Side-chain swaps in an antibody Fv against a MerR family protein

The binder covers a surface of the target where helices lie alongside a pair of strands and the loop that joins them. The helices present a histidine and aliphatic side chains, while the strands and loop offer a glutamine, a proline, a tryptophan and backbone groups open to hydrogen bonding. The target is a MerR HTH family regulatory protein from Synechococcales, or possibly one domain of it. None of these binders has been made or assayed, so structures and outcomes alike are computed.

Target sequence: MADDLLIPDDDEGCTVALEELLAASGLGHEEVIELVQFGVFRCAQHAPVWTFHVHTVSLARRAARLRDDFGLNVSGMALALTYLERIEALEGRLRELESQLPR

Starting Fv: VH: EVQLLESGGGLVQPGGSLRLSCAASGFTFSRYTMSWVRQAPGKGLEWVSAINGEDGSTYYADSVKGRFTISRDNSKNTLYLQMNSLRAEDTAVYYCAKDILTGVGLGFWGQGTLVTVSS VL: DIVMTQSPDSLAVSLGERATINCKSSQSLRYGSSSIQYVAWYQQKPGQPPKLLIYWASYRLSGVPDRFSGSGSGTDFTLTISSLQAEDVAVYYCQQVLQYPSTFGQGTKVEIK

The predicted pose of the binder on its target:
């Protein structure tokens, strides 16, 4: 069973290139490559250019903070981001359902 | 760990056909560009073909365009190379390779499968 | 197509000495305003598939010994083995990874003198 995040990320008009992602986050390119290989970051791999959804900038900043604050290696960053994204998706679903309840 | 295993090589006459397969494991196959690279005996590497994982776009070296078809079956984690109208100059070891990411380099290679085109 | 030309075709170097391999492309291997140089370097020992050493002209892949380094920009690229070891005897290839069709250099055989 593949549980998916329900966060809409189909806005393809809001993308950044690799150099923008690195500058905005403080990650190195090796960390980004590994986070893509872990499946945490998704990029469109049109040769030779990689583009990332703008949401990836916030994930990358989080990854850098986790690395800096907790000393996580890339696999630890990947694990933490996976669960943080799921928690935020579930919290968003909860807020949505709560907004549909009568008072 | 990434593993790539080619099969389907053999002896074939000029004008004949072969289909190569590459069984892949250890990564999310559908997300990555896969390539075929060949090496004639005693010669250098020649890039043959690639297929993009994201959109399925296919690319070919001029020497094989129109004769070879790259394809993939994501449900079987298998890359294919259909080779038609084979010529003596197609004799080579054929490698299956996976990019680390597109535009970086071919980080993972199979052991190769030998194709011999001879009358 | 982008042509990649290596020199020399063959190189003999004493153990512990520097080996230098050159690769020249028929056009620039940059894209747009990016500083990335879209060149990869490979090592191939007899009977084995190639092994990626260097990507983007100058970055070593994890696990590649420090004696291997890459440099260059635009059309001129160099692979250097700072202190040749016995296990470095191989054929070395450059590859442009900028555009399709991708292309390899013809190879440089490195031997111990």
């Amino acid at each position: 069973m593949a549980d998916d995040l329900l966060i809409p990320d189909d806005d393809e008009g809001c993308t950044v290139a690799l150099e923008e992602l690195l500058a905005a986050s403080g990650l190195g390119h090796e960390e980004v490559i590994e986070l893509v290989q872990f499946g945490v970051f998704r990029c469109a791999q049109h040769a030779p250019v990689w583009t990332f959804h703008v949401h990836t900038v916030s994930l990358a900043r989080r990854a850098a903070r986790l690395r800096d604050d907790f000393g996580l290696n890339v696999s630890g960053m990947a694990l933490a981001l996976t669960y943080l994204e799921r928690i935020e998706a579930l919290e968003g679903r909860l807020r949505e359902l709560e907004s549909q309840l009568p008072r | 760990e990434v593993q790539l295993l080619e099969s389907g090589g053999g002896l074939v006459q000029p004008g004949g056909s072969l289909r190569l397969s590459c069984a892949a494991s250890g990564f999310t196959f559908s997300r990555y560009t896969m390539s075929w690279v060949r090496q004639a005996p005693g010669k250098g590497l020649e890039w043959v073909s690639a297929i993009n994982g994201e959109d399925g776009s296919t690319y070919y070296a001029d020497s094989v365009k129109g004769r070879f078809t790259i394809s993939r079956d994501n449900s079987k984690n298998t890359l294919y190379l259909q080779m038609n109208s084979l010529r003596a100059e197609d004799t080579a070891v054929y490698y299956c390779a996976k990019d680390i990411l597109t535009g970086v380099g071919l980080g993972f290679w199979g052991q190769g499968t030998l194709v011999t085109v001879s009358s | 197509d982008i042509v990649m030309t290596q020199s020399p075709d063959s190189l003999a170097v004493s153990l512990g000495e520097r080996a230098t391999i050159n690769c020249k492309s028929s056009q620039s291997l940059r894209y747009g305003s990016s500083s990335i140089q879209y060149v990869a370097w490979y090592q191939q020992k007899p009977g084995q598939p190639p092994k990626l050493l260097i990507y983007w002209a100058s970055y070593r892949l994890s696990g590649v010994p420090d004696r291997f380094s890459g440099s260059g920009s635009g059309t001129d690229f160099t692979l250097t083995i700072s202190s040749l070891q016995a296990e470095d005897v191989a054929v070395y290839y450059c590859q442009q990874v900028l555009q399709y069709p991708s292309t390899f250099g013809q190879g440089t055989k490195v031997e111990i003198k």

Binder residues carry HC for the heavy chain or LC for the light chain, and residues without a prefix belong to the target. Numbering runs sequentially along each chain and follows no antibody scheme.

In the starting model, HC L101 of CDR-H3 lies against I33, V36, Q45 and W50, and HC T102 makes backbone hydrogen bonds to Q45 and W50. LC Y31, LC Y38 and LC L98 gather around P48 in the loop, while LC Y55, LC W56 and LC Y59 meet the helical H29. Each variant is compared with the parent sequence, meaning the best design up to that point.

1. HC V104I is predicted to improve binding. The CDR-H3 valine rests on W50 alone, whereas isoleucine keeps that contact and also reaches I33, so its extra carbon probably helps fill the hydrophobic space between strand and helix. HC T102 also settles against Q45, although LC W56 loses L18 and LC L98 loses P48. The swap is carried forward.

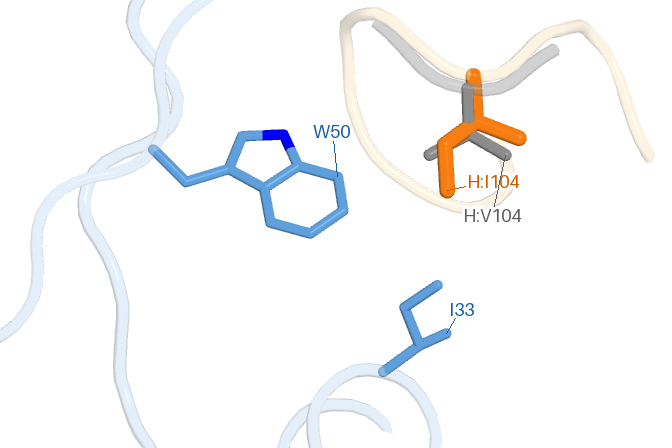
HC V104I with the old side chain in gray, the new one in orange and target residues I33 and W50 in blue. Dashes in these pictures mark polar contacts in a single prediction; the text counts only contacts that most of the models share.

2. With LC Y59N, the modelled interaction gets weaker. The CDR-L2 tyrosine lies against H29, and asparagine replaces that packing with a hydrogen bond to the same residue. A small polar contact seems a poor exchange for a broad ring against the imidazole, and the tyrosine stays.

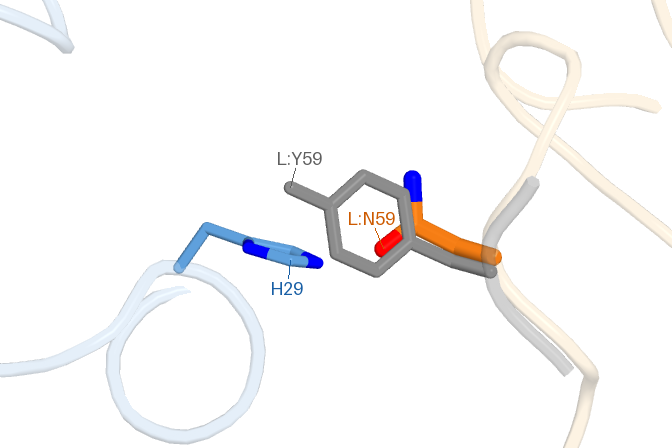
LC Y59N beside target residue H29.

3. LC Y59L is predicted to be strongly deleterious. Leucine is hydrophobic but makes no lasting contact with the target, supplying neither the tyrosine's packing on H29 nor the asparagine's hydrogen bond. Reach and a flat face appear to matter more here than hydrophobicity alone.

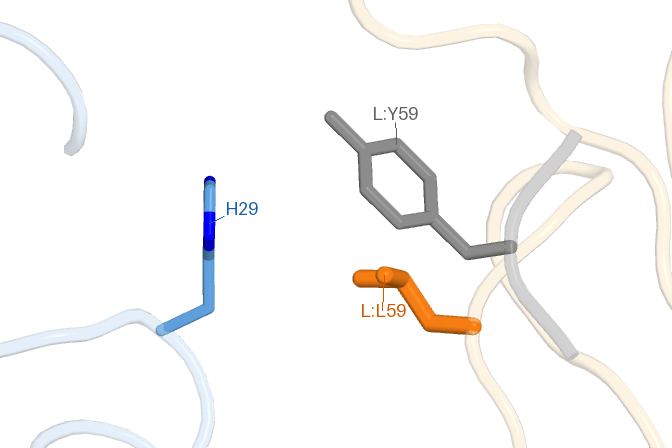
LC Y59L beside target residue H29.

4. HC D55E is predicted to be neutral. The CDR-H2 aspartate only grazes H46, and the longer glutamate finds no steady partner, as might be expected at the rim of an interface. The hydrogen bond from HC N52 to the Q45 backbone drops out without an evident net cost. The parent sequence is unchanged.

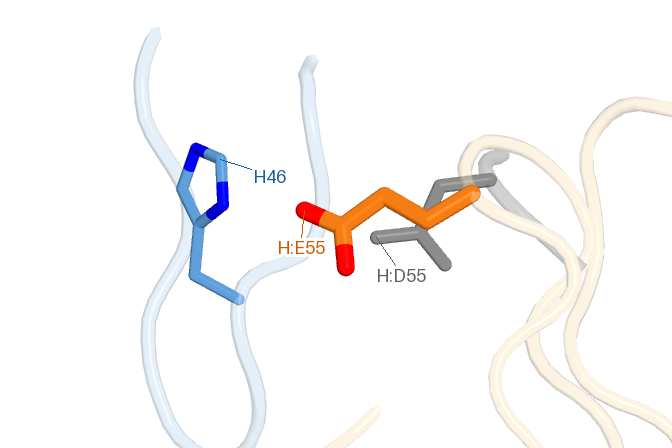
HC D55E near target residue H46.

5. The double swap LC Y38D/Y100F is predicted to destabilize the complex severely. In the parent sequence, LC Y38 of CDR-L1 covers P48 and LC Y100 of CDR-L3 touches A47, but the variant cannot be placed reliably on the target. Putting a carboxylate beside the nonpolar proline is chemically more drastic than removing a hydroxyl, though this variant cannot separate the two effects.

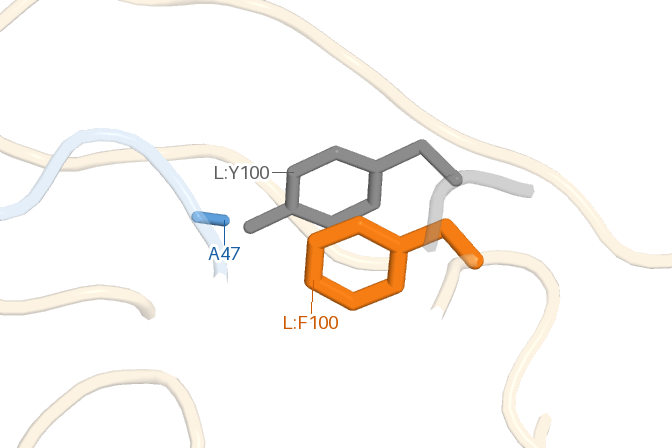
The LC Y100F swap with target residue A47.

6. HC E54M/LC Y31F is predicted to be tolerated, with no real gain or loss. Phenylalanine sits on P48 and V49 just as the tyrosine does, suggesting that the ring provides this CDR-L1 contact. In CDR-H2, methionine gives up the glutamate's packing against A44 and merely brushes D11. Neither swap is kept.

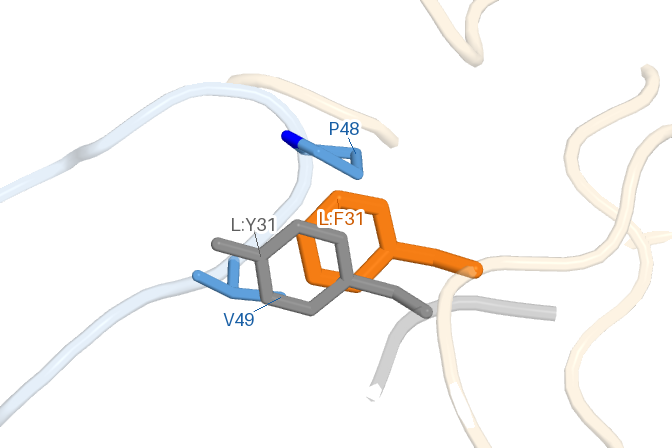
The LC Y31F swap with target residues P48 and V49.

7. The modelled interaction gets stronger with HC Y32F. The CDR-H1 tyrosine only skims V36, Q37 and Q45, while phenylalanine packs properly against V36 and Q37. Around it, HC K98 and the backbone of HC I100 gain hydrogen bonds to Q37, and HC R31 bonds to the G39 backbone, although LC S34 lets go of E19. Removing the hydroxyl plausibly lets the ring settle on the helix and draws its neighbours in. This variant becomes the parent sequence.

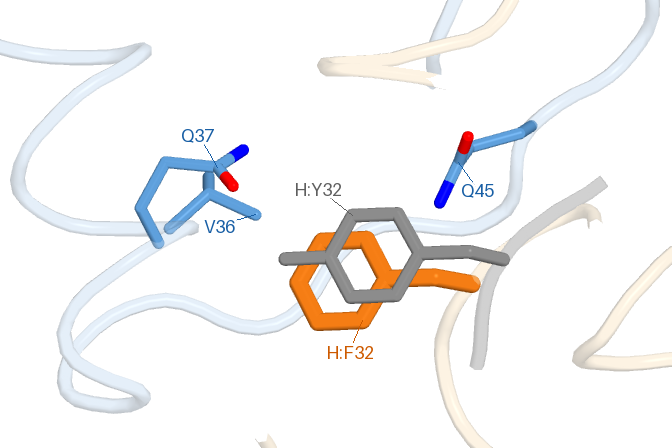
HC Y32F with target residues V36, Q37 and Q45.

8. HC G103M is predicted to impair binding greatly. The CDR-H3 glycine scarcely reaches P48, and methionine adds packing on A47 and P48, with some gains nearby as well. However, HC F32 comes off V36, HC N52 loses its bond to Q45, and HC I100 loses its bond to Q37. Making room for a side chain here probably displaces the surrounding loops from more valuable contacts.

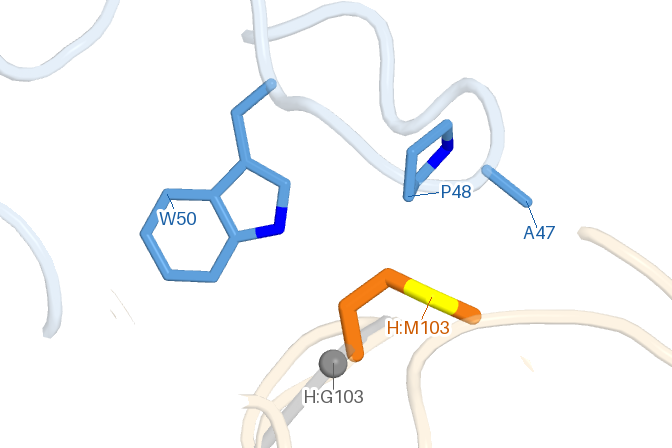
HC G103M with target residues A47, P48 and W50.

9. LC Y55K, a framework swap, is predicted to be highly damaging. Tyrosine both lies against H29 and hydrogen bonds to it, whereas lysine leaves the histidine for a salt bridge with E30. The bond from LC S34 to E19 returns, but HC F32 loses V36, and HC K98 and HC I100 lose Q37. An ion pair apparently cannot repay the loss of the ring and the looser hold along the helix.

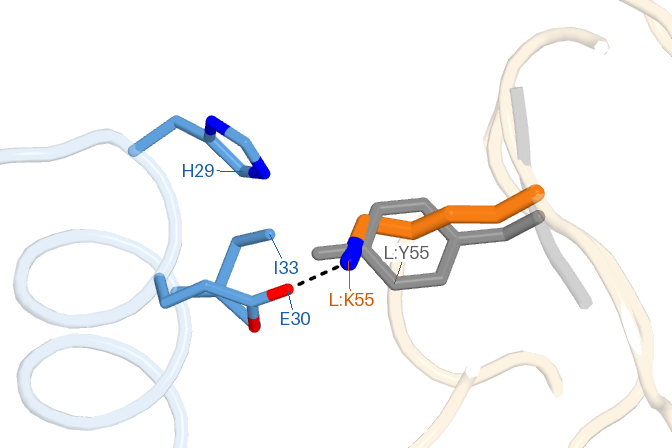
LC Y55K with target residues H29, E30 and I33.

10. With HC G103L/LC Y38A, the modelled interaction gets much weaker. Both positions face P48, so the swaps move bulk from one chain to the other. Alanine loses the tyrosine's contact, and leucine, like the glycine before it, hardly touches the proline. Hydrogen bonds from HC R31 to G39 and from HC N52 to Q45 also disappear. Either swap, or both, could be responsible.

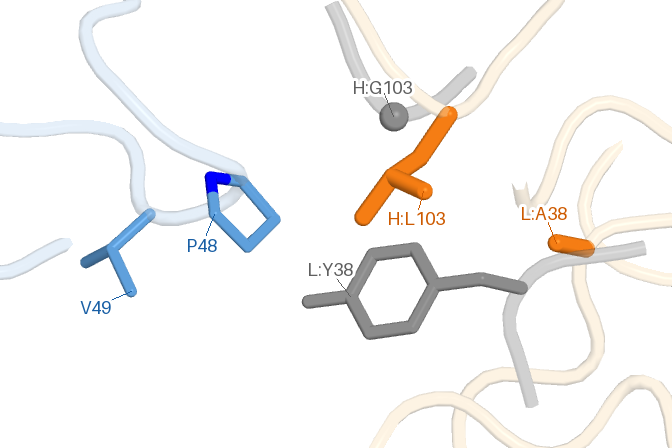
HC G103L/LC Y38A with target residues P48 and V49.

11. LC Y38M is predicted to destabilize the complex markedly. Methionine still lies against P48, and elsewhere HC D55 gains a hydrogen bond to H46 while HC I100 loses its bond to Q37. These modest changes do not explain so large a drop. One possibility is that the proline prefers an aromatic face, which would also fit the variants carrying aspartate or alanine here.

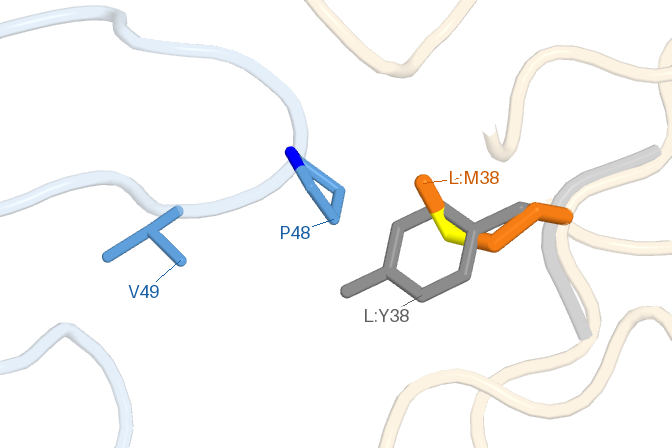
LC Y38M with target residues P48 and V49.

12. HC T33D/E54S is predicted to be advantageous. In CDR-H1, aspartate stays at the fringe of Q45, much like the threonine. In CDR-H2, serine trades the glutamate's packing on A44 for a hydrogen bond to the Q45 backbone. HC T102 also picks up P48, while HC R31 releases G39. A short hydroxyl side chain suits an exposed strand edge, but neither swap is tested alone, so the credit belongs to the pair. Both are carried forward.

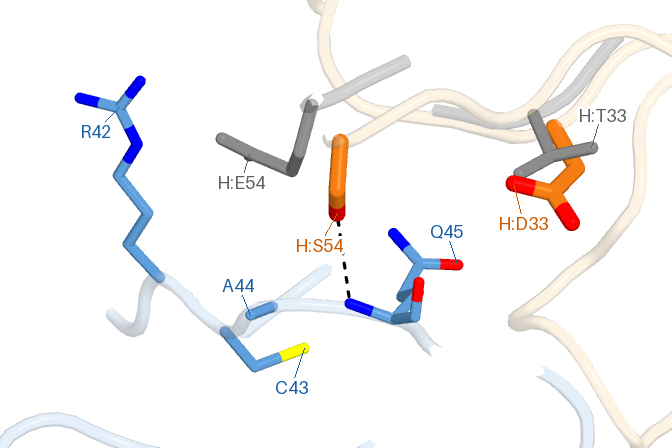
HC T33D/E54S with target residues R42, C43, A44 and Q45.

13. HC F32L is predicted to impair binding. Leucine fails to reproduce the ring's packing on V36 and Q37 and makes only a glancing contact with Q45. The bonds from HC K98 and HC I100 to Q37 go too, as does a backbone bond from HC R31 to Q45. Taken with the tyrosine result, this suggests that a flat ring without a hydroxyl best supports the surrounding polar contacts.

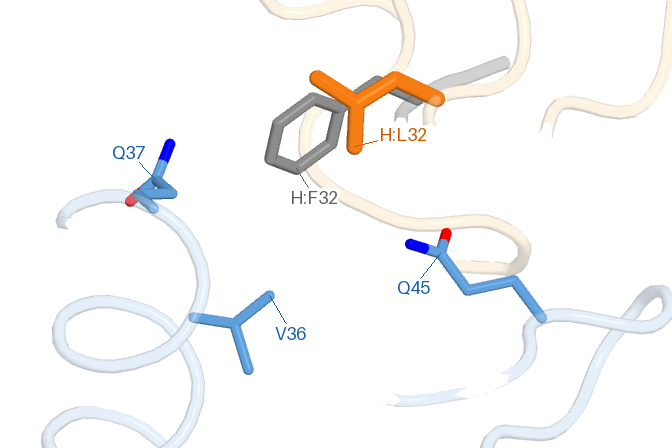
HC F32L with target residues V36, Q37 and Q45.

14. LC V97G leaves the modelled interaction about the same. Valine and glycine alike make only marginal contact with P48, so this CDR-L3 side chain seems to contribute little to the interface. The parent sequence keeps its valine.

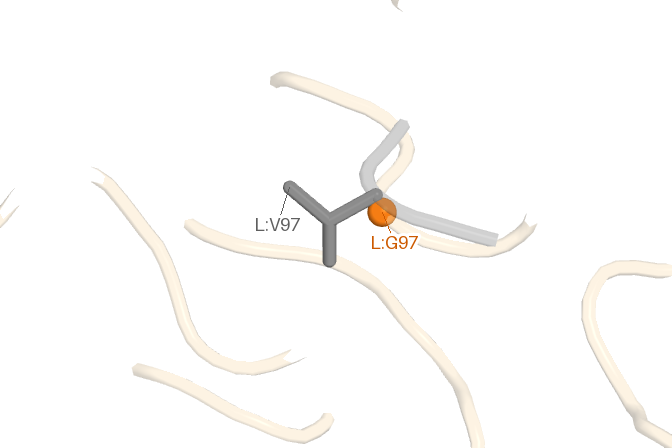
LC V97G, with no target residue close enough to be drawn.

15. LC W56G is predicted to be severely deleterious. The CDR-L2 tryptophan spans H29 and W50, linking the helical and strand parts of the site, and with glycine there the model finds no dependable binding arrangement. Removing the indole probably leaves a gap that the neighbouring residues cannot fill.

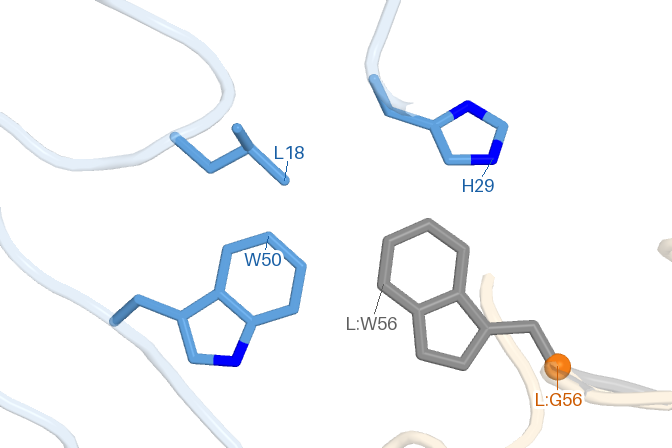
LC W56G laid onto the pose of the parent sequence, with target residues L18, H29 and W50.

16. For HC N52Y, the prediction is a less stable complex. The CDR-H2 asparagine hydrogen bonds to the Q45 backbone, while the longer tyrosine lies against H46 and bonds to the A47 backbone instead. HC T102 meanwhile loses P48. The ring may crowd the target loop enough to disturb its fit against CDR-H3, outweighing the new contacts.

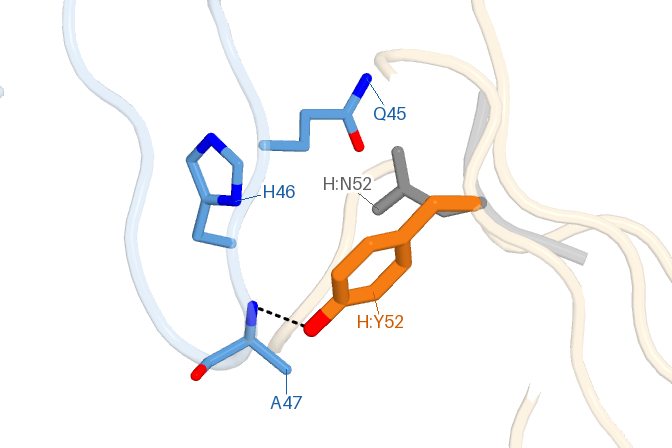
HC N52Y with target residues Q45, H46 and A47.

17. HC I100P/I104Y is predicted to be very damaging. In the parent sequence, the HC I100 backbone bonds to Q37 and HC I104 rests on W50, but the variant's placement is too uncertain to assign contacts. Proline removes a backbone NH and constrains CDR-H3, and tyrosine may be too large for the space beside W50. Their shares of the loss cannot be told apart.

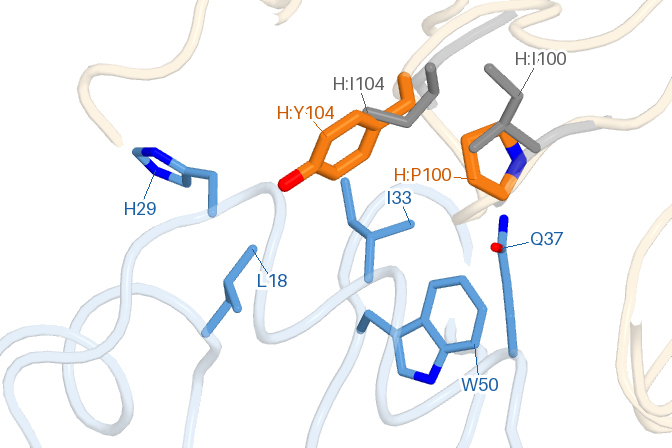
HC I100P/I104Y with target residues L18, H29, I33, Q37 and W50.

18. The modelled interaction gets far weaker with HC T102W. Tryptophan keeps the threonine's backbone bonds to Q45 and W50 and its packing on Q45, A47 and P48, so its own contacts do not explain the result. Nearby, HC L101 loses I33, LC L98 loses P48, and HC R31 switches from Q45 to G39. The bulky indole may wedge the centre of the interface apart, and the threonine stays.

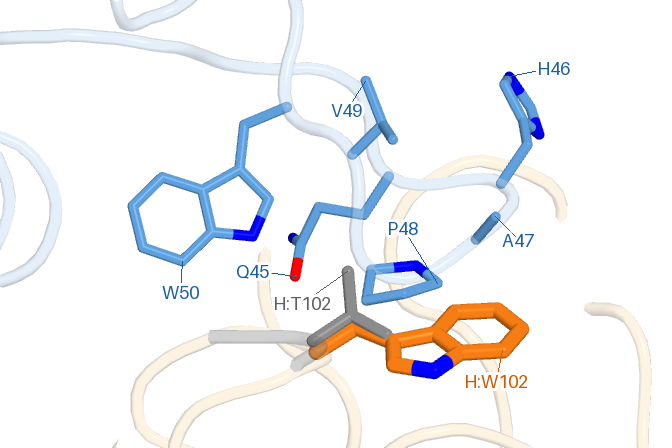
HC T102W with target residues Q45 through W50.

The best design overall carries HC Y32F/T33D/E54S/V104I with an unchanged light chain. It is predicted to bind far better than the starting Fv, and its interface is modelled with confidence.

Final Fv: VH: EVQLLESGGGLVQPGGSLRLSCAASGFTFSRFDMSWVRQAPGKGLEWVSAINGSDGSTYYADSVKGRFTISRDNSKNTLYLQMNSLRAEDTAVYYCAKDILTGIGLGFWGQGTLVTVSS VL: DIVMTQSPDSLAVSLGERATINCKSSQSLRYGSSSIQYVAWYQQKPGQPPKLLIYWASYRLSGVPDRFSGSGSGTDFTLTISSLQAEDVAVYYCQQVLQYPSTFGQGTKVEIK

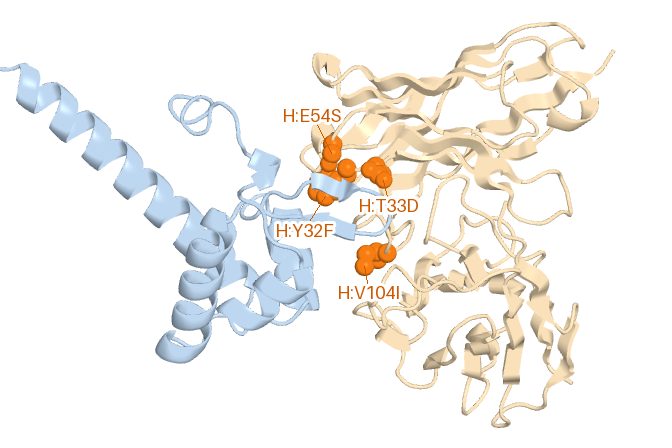
The whole final complex, with the target in pale blue, the binder in pale orange and the side chains that differ from the start as orange spheres.

The predictions favor a binder with a compact, largely hydrophobic CDR-H3 at its centre. HC L101 lies across I33, V36, Q45 and W50, HC T102 holds Q45 and W50 through backbone hydrogen bonds, and HC G103 does best without a side chain. Isoleucine is preferred to valine at HC 104 beside W50, although its contact with I33 does not persist in the final model. On the helix, HC F32 supplies a plain aromatic ring for V36 and Q37, accompanied by bonds to Q37 from HC K98 and the HC I100 backbone. The Q45 backbone suits short polar partners, HC N52 and HC S54, the latter favored as a pair with HC D33.

From the light chain, the predictions favor aromatic faces: LC Y55, LC W56 and LC Y59 around H29, LC Y38 on P48, and apparently either tyrosine or phenylalanine at LC 31. The peripheral HC 55 and LC 97 tolerate the swaps tried. The changes to avoid are replacing the interface rings with aliphatic, small or charged side chains, and adding bulk at HC 52, HC 102 or HC 103. On this surface, a new salt bridge or extra packing is not expected to help when it loosens the contacts around it.